Binding a Lysine- and Glutamate-Rich Helical Surface

The target is a putative Se/S carrier protein-like domain-containing protein from Clostridiaceae. The site used here is a difficult one: most of its surface is charged, with target Lys26, Lys28 and Lys60 interleaved with Glu27, Glu53, Glu63 and Glu65, and only small greasy patches such as Ile29 and Val61 between them. A binder must pair each charge with its opposite and still find something to pack against.

Target sequence: MSQQGFYVVVFDSTHHAISAEKQLKKEKIAFNVIPTPREITASCGLSIKFNAEVLGTVQKVVEQENIAVKGVYIIEKLHDRKRVTQVS

The binder is an antibody Fv, numbered sequentially along each chain.

Starting design, heavy chain then light chain: VH: EVQLVQSGAEVKKPGASVKVSCKASGYTITDSFMYWVRQAPGQGLEWIGEIAPRTGKTNFNEKFKSRATLTVDTSTSTAYLELSSLRSEDTAVYYCARGLTMDYWGQGTLVTVSS VL: DIQMTQSPSSLSASVGDRVTITCKASQNIYANLAWFQQKPGKAPKGLIYSAKKLESGVPSRFSGSGSGTDFTLTISSLQPEDFATYYCQQHNPNSWTFGQGTKVEIK

Predicted structure:
């Protein structure tokens, strides 16, 4: 299968998105800030993209720091389409 | 400069408790997880637990879960490990370490448990 | 629990030698592995995080490699200050384990 996927944590609060970015950076977790994918309805236009290897750590950070998220999604490119699945 | 300064050495009898302090300076203590690790004489490193200082949420090595308590006083920028029901096997140097990568460590606190 | 096994337990080497230490995880940990250096009477010092990324101030003679279950720390040209015990460490969201250590001694 030639599809590649990545994870995104999505927010409804800009304050929480900024808090997550700062905390993840301070913990040296690999991530990128991206525009929230159009397929996901959210009040905050910024999301955090990361790979599978840090999924559990990202979830731990947002939970233990009381950072409110809309959800965590996996985004997969399947040939000529995207599949967006909420995983938490 | 980031520093973690721990309390001095302790001598305890079996059955007692010990409370080790770790004072953070050079950064805001709520910005990073705090970890506790110990090292018995001549032995390797053993993880005890972690605390998120902003929320007080903790996670423990199952071996210590029933006897260890982790707290943080953000007003004094100080983290604490309390270990109860001490045994001779708890004789070790106890370290605090900052952050997921444990990039800064305290100098260690020797706890000796003997009758 | 994830078990971490280092090899060798100890080794003797001379200044200038290339030193390789391995660490094996009992299950896939992706690249979630760190390396630490500890000298007698001192706290451990972080060297490598995320399997291959150098901590700030760590000399470039140190390098890490590997992913999944098999990891390697390499010192390309051993210096007098590098004689120490080295530990690998893995993490998952809820637990952390260290390897048993590898003592690097002067020959």
């Amino acid at each position: 299968m030639s599809q590649q996927g990545f994870y995104v944590v999505v927010f409804d609060s800009t304050h929480h998105a900024i808090s997550a970015e700062k905390q993840l950076k301070k913990e040296k977790i690999a991530f990128n800030v991206i525009p929230t994918p159009r397929e996901i309805t959210a009040s905050c236009g910024l999301s955090i993209k990361f790979n599978a290897e840090v999924l559990g750590t990202v979830q731990k950070v947002v939970e233990q720091e009381n950072i409110a998220v809309k959800g965590v999604y996996i985004i997969e490119k399947l040939h000529d389409r995207k599949r967006v699945t909420q995983v938490s | 400069e980031v520093q973690l300064v721990q309390s001095g050495a302790e001598v305890k009898k079996p059955g007692a408790s010990v409370k080790v302090s770790c004072k953070a300076s050079g950064y805001t203590i709520t910005d990073s997880f705090m970890y506790w690790v110990r090292q018995a004489p001549g032995q390797g490193l053993e993880w005890i637990g972690e605390i998120a200082p902003r929320t007080g949420k903790t996670n423990f090595n199952e071996k210590f879960k029933s006897r260890a308590t982790l707290t943080v006083d953000t007003s004094t920028s100080t983290a604490y490990l309390e270990l109860s029901s001490l045994r001779s096997e708890d004789t070790a140097v106890y370290y605090c370490a900052r952050g997921l990568t444990m990039d800064y460590w305290g100098q260690g606190t020797l706890v000796t448990v003997s009758s | 629990d994830i078990q971490m096994t280092q090899s060798p337990s100890s080794l003797s080497a001379s200044v200038g030698d290339r030193v390789t230490i391995t660490c094996k995880a009992s299950q896939n940990i992706y690249a979630n592995l760190a390396w630490f250096q500890q000298k007698p009477g001192k706290a451990p010092k972080g060297l490598i995080y995320s399997a291959k990324k150098l901590e700030s101030g760590v000399p470039s003679r140190f390098s890490g490699s590997g992913s999944g279950t098999d990891f390697t720390l390499t010192i390309s040209s051993l210096q007098p200050e590098d004689f120490a015990t080295y530990y690998c460490q893995q993490h998952n969201p809820n637990s952390w384990t260290f390897g048993q250590g590898t003592k690097v001694e002067i020959k």

All structures here are computed, and the effect of each sequence change is inferred from how a structure prediction model scores the interface; nothing is measured. Each mutant is compared with the running best, which at first is the starting design.

1. Heavy-chain Arg54, in CDR-H2, hydrogen-bonds to target Gln23 and forms a salt bridge with Glu65. Light-chain Pro93, in CDR-L3, packs on Gly56 and Lys60. If heavy-chain R54T + light-chain P93L went into the binder, would the complex with the target be more or less stable?
Prediction: Less stable, so the running best stays. Thr54 still hydrogen-bonds to Glu65, but the salt bridge is gone, and Leu93 makes only light contact. The lost charge pair is a plausible cause, though the two substitutions are not separated.

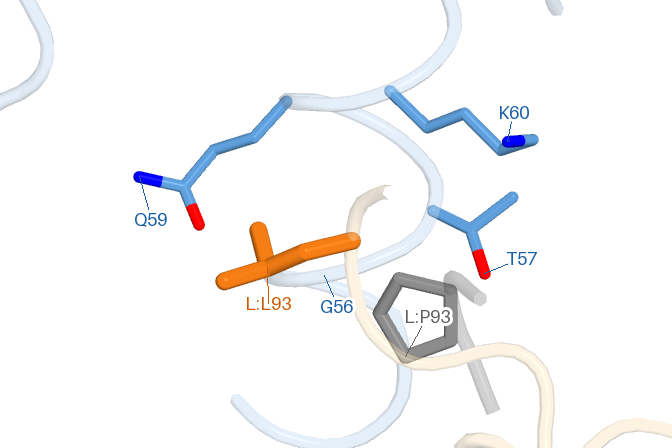
Light-chain P93L near target Gly56, Thr57, Gln59 and Lys60; old side chain gray, new one orange, target residues blue. Here and below, any dashes link polar atoms that lie close in one sampled model; a bond that most other predictions lack is treated as absent in the text.

2. Heavy-chain Asp31 (CDR-H1) forms a salt bridge with target Lys26 and a backbone hydrogen bond to Gln23. Heavy-chain Glu50 (CDR-H2) forms a salt bridge with Lys60. Light-chain Lys53 only grazes Ala30. Is the heavy-chain D31G + E50R + light-chain K53A mutant worse at binding the target than the running best?
Prediction: Yes, far worse, and it is set aside. The model finds no dependable placement, so there are no new contacts to read. Probably charge matters most: Gly31 cannot pair with Lys26, and Arg50 would set positive against positive at Lys60.

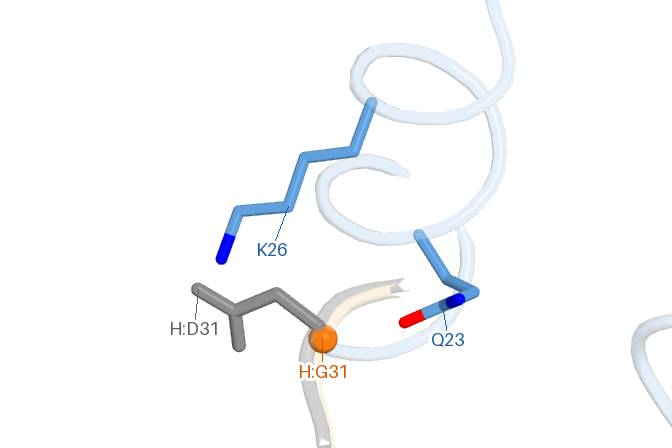
Heavy-chain D31G near target Gln23 and Lys26, with the mutant laid onto the earlier design's pose.

3. Heavy-chain Thr101, in CDR-H3, packs on target Lys28. Rate heavy-chain T101W as positive, negative, or null for affinity.
Prediction: Positive, most likely, and this mutant becomes the running best. The Trp101 side chain hydrogen-bonds to the backbone of Glu27 and Lys28 while still packing on Lys28. A large aromatic ring that can also hydrogen-bond likely suits this spot better than a small Thr. As the only substitution, it earns the credit.

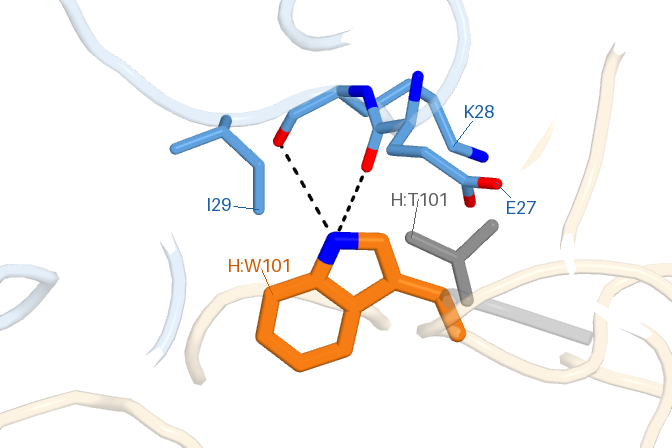
Heavy-chain T101W near target Glu27, Lys28 and Ile29.

4. Three heavy-chain residues change together. Arg54 holds target Gln23 and Glu65; Leu100 makes a backbone hydrogen bond to Glu27 and packs on Glu27 and Ile29; Trp101 makes the contacts just described. Is R54F + L100F + W101F expected to increase the affinity of the binder for the target?
Prediction: No; a large decrease is expected, and the running best is unchanged. No trustworthy pose emerges. Phe can neither pair with Glu65 nor hydrogen-bond through its side chain as Trp101 does, which may explain the drop, but the three effects cannot be told apart.

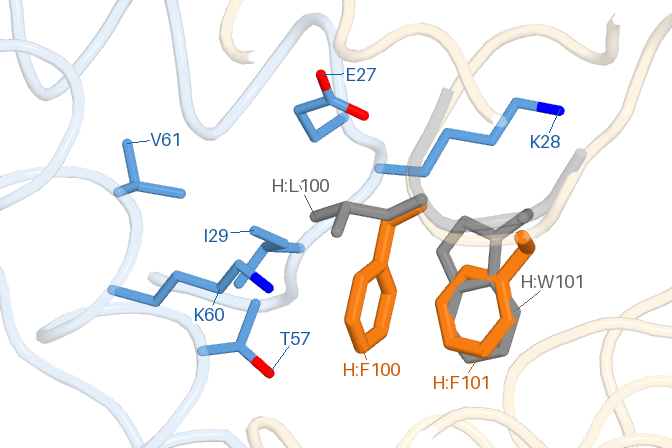
Heavy-chain L100F and W101F near target Glu27, Lys28, Ile29, Thr57, Lys60 and Val61.

5. Heavy-chain Leu100 sits on target Glu27 and Ile29, light-chain Tyr30 (CDR-L1) packs on Ala52 and Glu53, and light-chain Pro93 packs on Gly56. Say we engineered heavy-chain L100P + light-chain Y30D + P93L into the binder. Gain, loss, or no real change in binding?
Prediction: Loss, and a large one; the mutant is dropped. The binder moves to a different part of the target, where Pro100 packs on Glu76, Leu78 and Arg81 and Leu93 meets Gln86. Asp30 has no steady contact. Proline's restricted backbone may disfavor the original loop shape, but the trial does not isolate it.

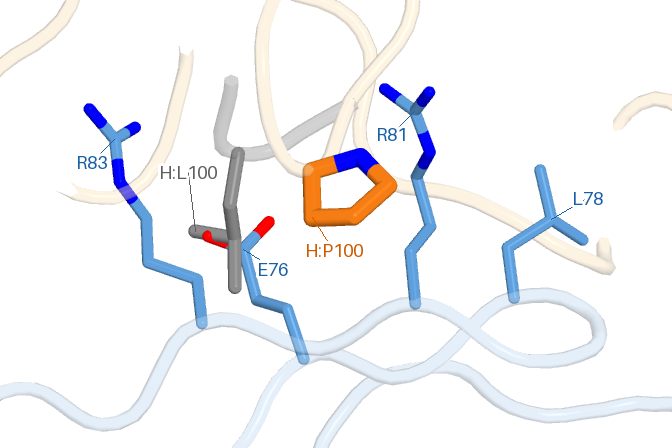
Heavy-chain L100P near target Glu76, Leu78, Arg81 and Arg83, with the old binder laid onto the new pose.

6. Heavy-chain Phe33 (CDR-H1) packs on target Lys60, Val61 and Gln64 and makes a backbone hydrogen bond to Glu27. Heavy-chain Glu50 pairs with Lys60 and hydrogen-bonds to Gln64. Light-chain His91 lightly touches Thr57. I need a binder at least as good as the running best. Does the heavy-chain F33Q + E50W + light-chain H91Y mutant clear that bar?
Prediction: No, it falls far short, and the running best stands. The modelled complex is too uncertain to yield contacts. Gln33 gives up hydrophobic surface and Trp50 gives up the negative charge facing Lys60; either could be responsible.

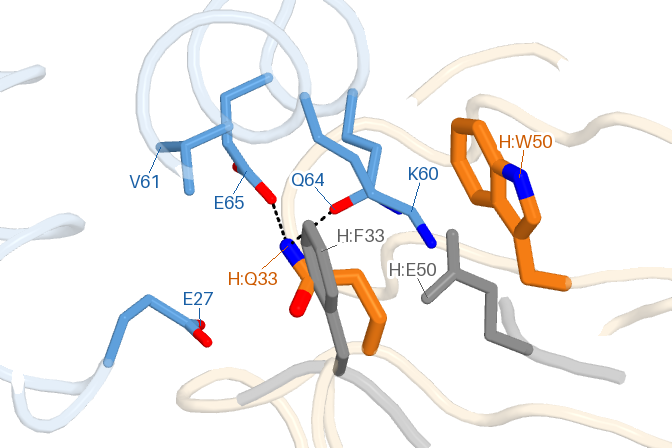
Heavy-chain F33Q and E50W near target Glu27, Lys60, Val61, Gln64 and Glu65.

7. Light-chain His91, in CDR-L3, makes only slight contact with target Thr57. If light-chain H91N went into the binder, would the complex with the target be more or less stable?
Prediction: About equally stable, so the running best is kept. Asn91 has no steady contact with the target. Since His91 contributed so little, its removal probably costs little.

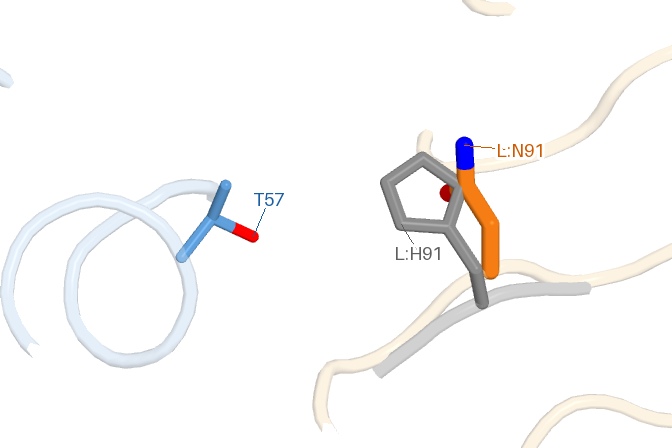
Light-chain H91N near target Thr57.

8. Heavy-chain Asp31 pairs with target Lys26 and packs on it. Heavy-chain Thr55 (CDR-H2) hydrogen-bonds through its side chain to the backbone of Gln64 and packs on Gln64, Glu65 and Asn66. Is the heavy-chain D31E + T55L mutant worse at binding the target than the running best?
Prediction: Yes, it is worse, and it is not carried forward. Glu31 keeps the salt bridge but no longer packs on Lys26, while Leu55 merely brushes Gln64. Leu cannot replace the hydrogen bond from the Thr side chain, a likely part of the loss.

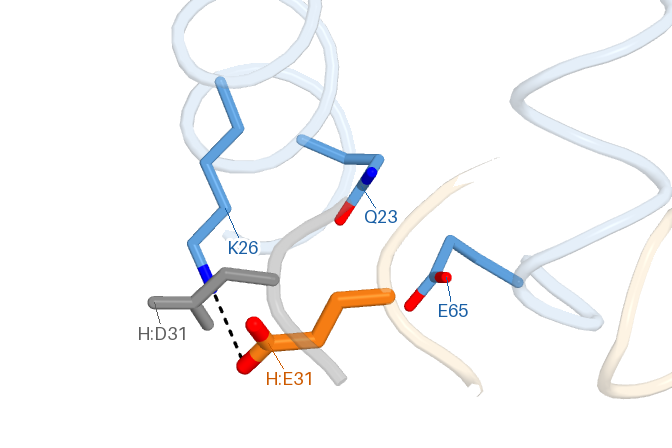
Heavy-chain D31E near target Gln23, Lys26 and Glu65.

9. Light-chain Tyr30 packs on target Ala52 and Glu53, and light-chain Asn94 (CDR-L3) lightly touches Lys60. Rate light-chain Y30K + N94D as positive, negative, or null for affinity.
Prediction: Negative, most likely, leaving the running best in place. Lys30 packs on the same two residues, and Asp94 has no steady contact. The clearer losses are on the heavy chain, including the Asp31 backbone hydrogen bond to Gln23. The contacts do not show why changes on the light chain would cause them.

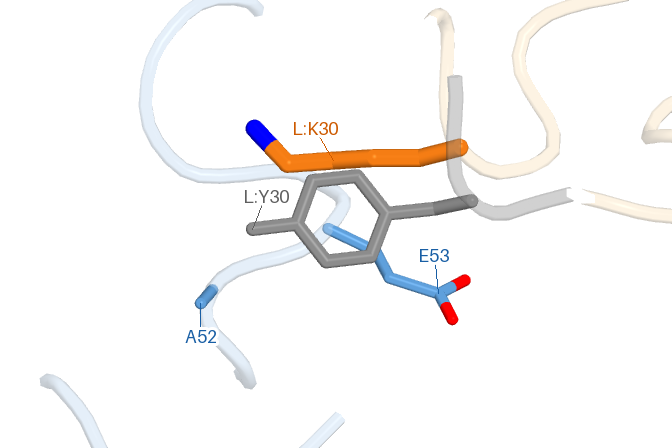
Light-chain Y30K near target Ala52 and Glu53.

10. Heavy-chain Phe33 covers target Lys60, Val61 and Gln64, and heavy-chain Leu100 packs on Glu27 and Ile29; both make backbone hydrogen bonds to Glu27. Is heavy-chain F33W + L100R expected to increase the affinity of the binder for the target?
Prediction: No; a large decrease is expected, and the mutant is discarded. Yet both new residues keep the old contacts and add more: Trp33 hydrogen-bonds to Glu65, and Arg100 to the backbone of Glu27. Asp31, Glu50 and Trp101 each lose a contact, but that hardly explains so large a drop.

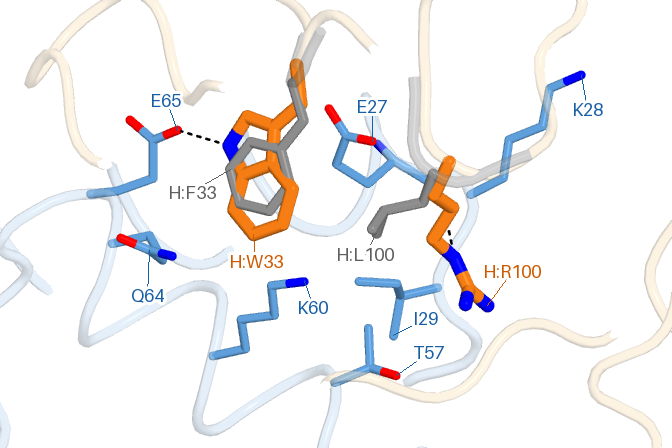
Heavy-chain F33W and L100R near target Glu27, Lys28, Ile29, Thr57, Lys60, Gln64 and Glu65.

11. On the heavy chain, Phe33 packs on target Lys60, Val61 and Gln64; Lys57 (CDR-H2) hydrogen-bonds to the backbone of Glu63 and to Asn66; Trp101 holds Glu27 and Lys28. Say we engineered F33V + K57Y + W101K into the binder. Gain, loss, or no real change in binding?
Prediction: Loss, again large, with the running best retained. No reliable arrangement is predicted. Lys101 would bring a positive charge toward Lys28, one likely problem among three untested separately.

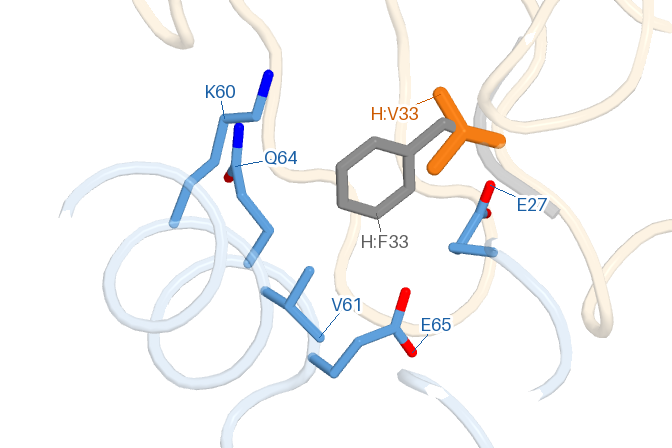
Heavy-chain F33V near target Glu27, Lys60, Val61, Gln64 and Glu65, with the mutant laid onto the earlier design's pose.

12. Three light-chain residues change: Tyr30 packs on target Ala52 and Glu53, the framework residue Tyr49 packs on Lys28, and Pro93 packs on Gly56. I need a binder at least as good as the running best. Does the Y30N + Y49H + P93L mutant clear that bar?
Prediction: No, it falls far short and goes no further. Asn30 and His49 lose steady contact, while Leu93 packs on Gln59 and Lys60. Losing two large aromatic side chains from the light-chain edge is a reasonable explanation, though not an isolated one.

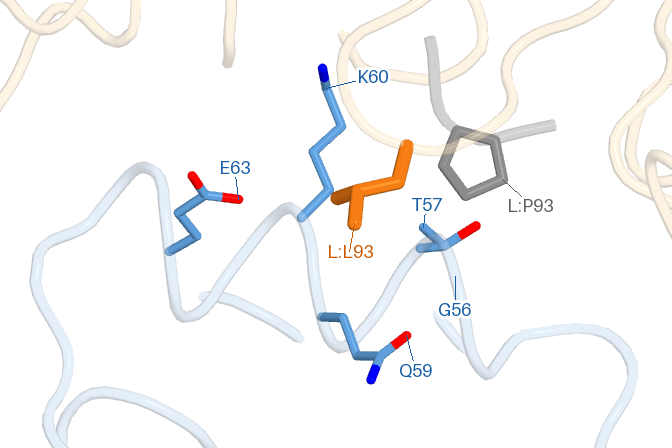
Light-chain P93L near target Gly56, Thr57, Gln59, Lys60 and Glu63.

13. Heavy-chain Ala52 (CDR-H2) packs on target Gln64, heavy-chain Leu100 on Glu27 and Ile29, and light-chain Ala31 (CDR-L1) just touches Glu53. If heavy-chain A52S + L100I + light-chain A31G went into the binder, would the complex with the target be more or less stable?
Prediction: More stable, and this triple mutant is the new running best. Ser52 hydrogen-bonds to Glu65; Ile100 keeps its backbone hydrogen bond and its packing on Glu27; Gly31 touches Glu53 as lightly as before. The polar Ser beside an acidic residue is the most visible improvement, but the credit remains shared.

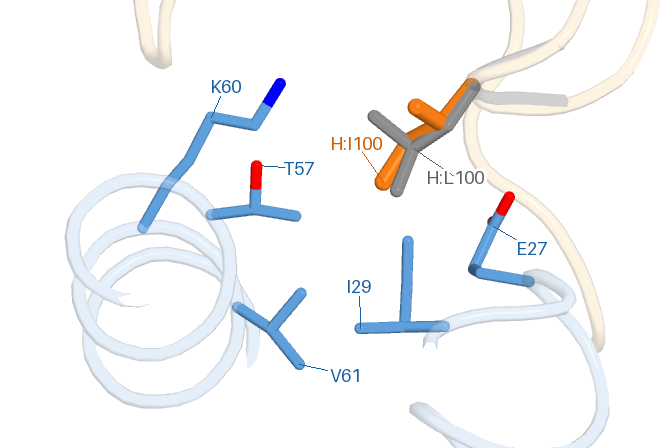
Heavy-chain L100I near target Glu27, Ile29, Thr57, Lys60 and Val61.

14. Heavy-chain Thr30, in CDR-H1, only skims target Gln23. Is the heavy-chain T30I mutant worse at binding the target than the running best?
Prediction: No, it is equivalent, and the running best is kept. Ile30 skims Gln23 in the same way, so a more hydrophobic side chain probably finds nothing to use here.

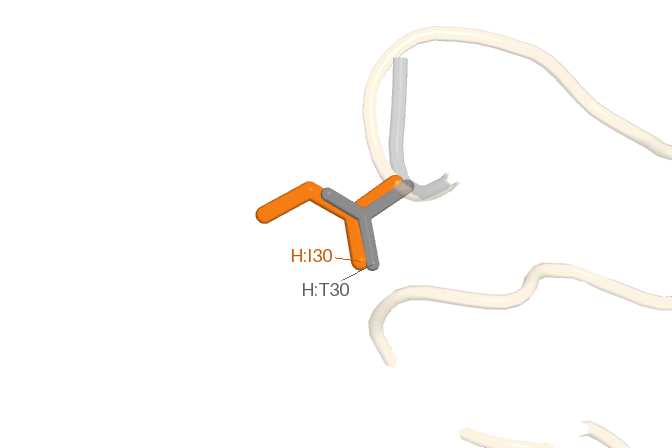
Heavy-chain T30I, with no target residue close enough to be drawn.

15. Heavy-chain Lys57 hydrogen-bonds to the backbone of target Glu63 and to Asn66, and packs on Gln64. Heavy-chain Asn59 lightly touches Lys60 and Gln64. Rate heavy-chain K57Y + N59L as positive, negative, or null for affinity.
Prediction: Negative, most likely, so the mutant is rejected. Tyr57 keeps only the packing on Gln64, and Leu59 touches what Asn59 did. The loss of the hydrogen bonds from Lys57 is the likelier cause.

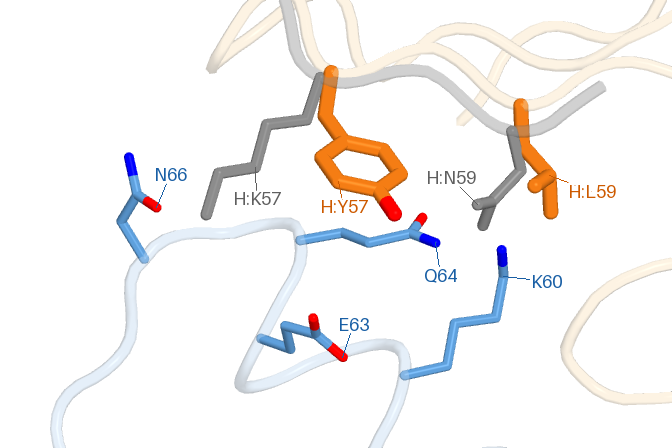
Heavy-chain K57Y and N59L near target Lys60, Glu63, Gln64 and Asn66.

16. Heavy-chain Ser32 (CDR-H1) lightly touches target Gln23 and Glu27, and light-chain Asn94 does the same to Lys60. Is heavy-chain S32N + light-chain N94W expected to increase the affinity of the binder for the target?
Prediction: Yes, an increase is expected, and this mutant becomes the running best. Asn32 hydrogen-bonds to the backbone of Lys26 and to Glu27, while Trp94 packs on Lys60 and Gln64. Larger side chains appear to turn two weak touches into real contacts; their shares are unknown.

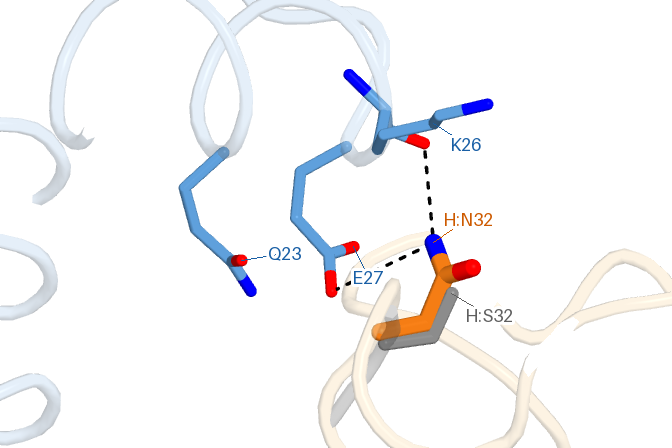
Heavy-chain S32N near target Gln23, Lys26 and Glu27.

17. Heavy-chain Asn32 now holds target Lys26 and Glu27, heavy-chain Ile100 packs on Glu27, and light-chain Gly31 just touches Glu53. Say we engineered heavy-chain N32H + I100Q + light-chain G31K into the binder. Gain, loss, or no real change in binding?
Prediction: Loss, so the running best stays. His32 packs on Lys26 but loses both hydrogen bonds. Gln100 adds one to the backbone of Glu27, and Lys31 changes little. The losses at position 32 are the likeliest reason.

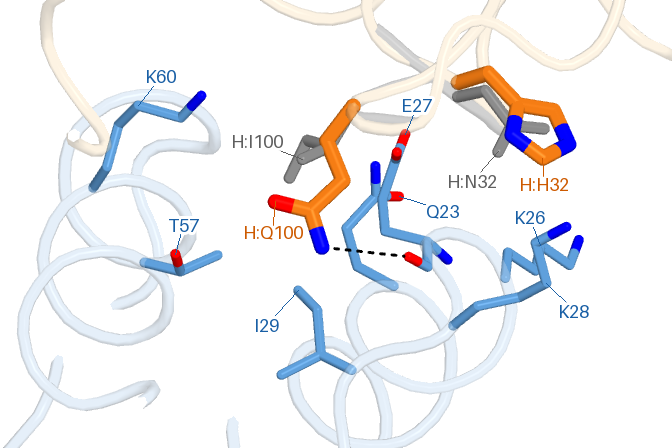
Heavy-chain I100Q and N32H near target Gln23, Lys26, Glu27, Lys28, Ile29, Thr57 and Lys60.

The overall best is therefore the S32N + N94W mutant, which also carries heavy-chain T101W, A52S and L100I and light-chain A31G. It is predicted to bind far better than the starting design.

Final design, heavy chain then light chain: VH: EVQLVQSGAEVKKPGASVKVSCKASGYTITDNFMYWVRQAPGQGLEWIGEISPRTGKTNFNEKFKSRATLTVDTSTSTAYLELSSLRSEDTAVYYCARGIWMDYWGQGTLVTVSS VL: DIQMTQSPSSLSASVGDRVTITCKASQNIYGNLAWFQQKPGKAPKGLIYSAKKLESGVPSRFSGSGSGTDFTLTISSLQPEDFATYYCQQHNPWSWTFGQGTKVEIK

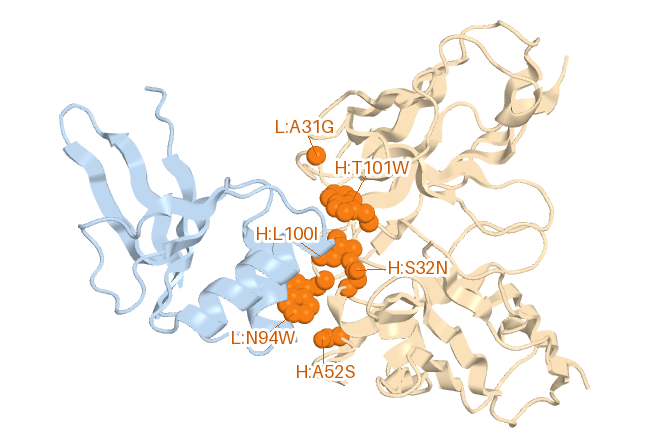
The whole final complex, target pale blue and binder pale orange, with side chains that differ from the start as orange spheres.

What does this target want from a binder? The predictions favor matched charge first: on the heavy chain, an acid at 31 for target Lys26, preferably Asp, an acid at 50 for Lys60, and Arg at 54 for Glu65. Every mutant that altered these fell, though always in company with other substitutions. Heavy-chain Trp101 has the clearest support, having been tested alone; Phe and Lys there appeared only in failed combinations. Phe33 is best left as it is, since Gln, Val and even Trp accompanied large losses. Position 100 favors a branched aliphatic residue, Leu or Ile, over Phe, Pro, Arg or Gln. Small or medium polar side chains suit heavy-chain 32 (Asn), 52 (Ser) and 55 (Thr), and Lys57 is worth keeping for its hydrogen bonds. On the light chain, the predictions favor Tyr30, Tyr49, Pro93 and Trp94, with less certainty because none was tested alone. Heavy-chain 30 and light-chain 91 tolerated the single substitutions tried. What to avoid is like charge facing like, greasy residues where a hydrogen bond is needed, and the assumption that more contacts always mean a better binder.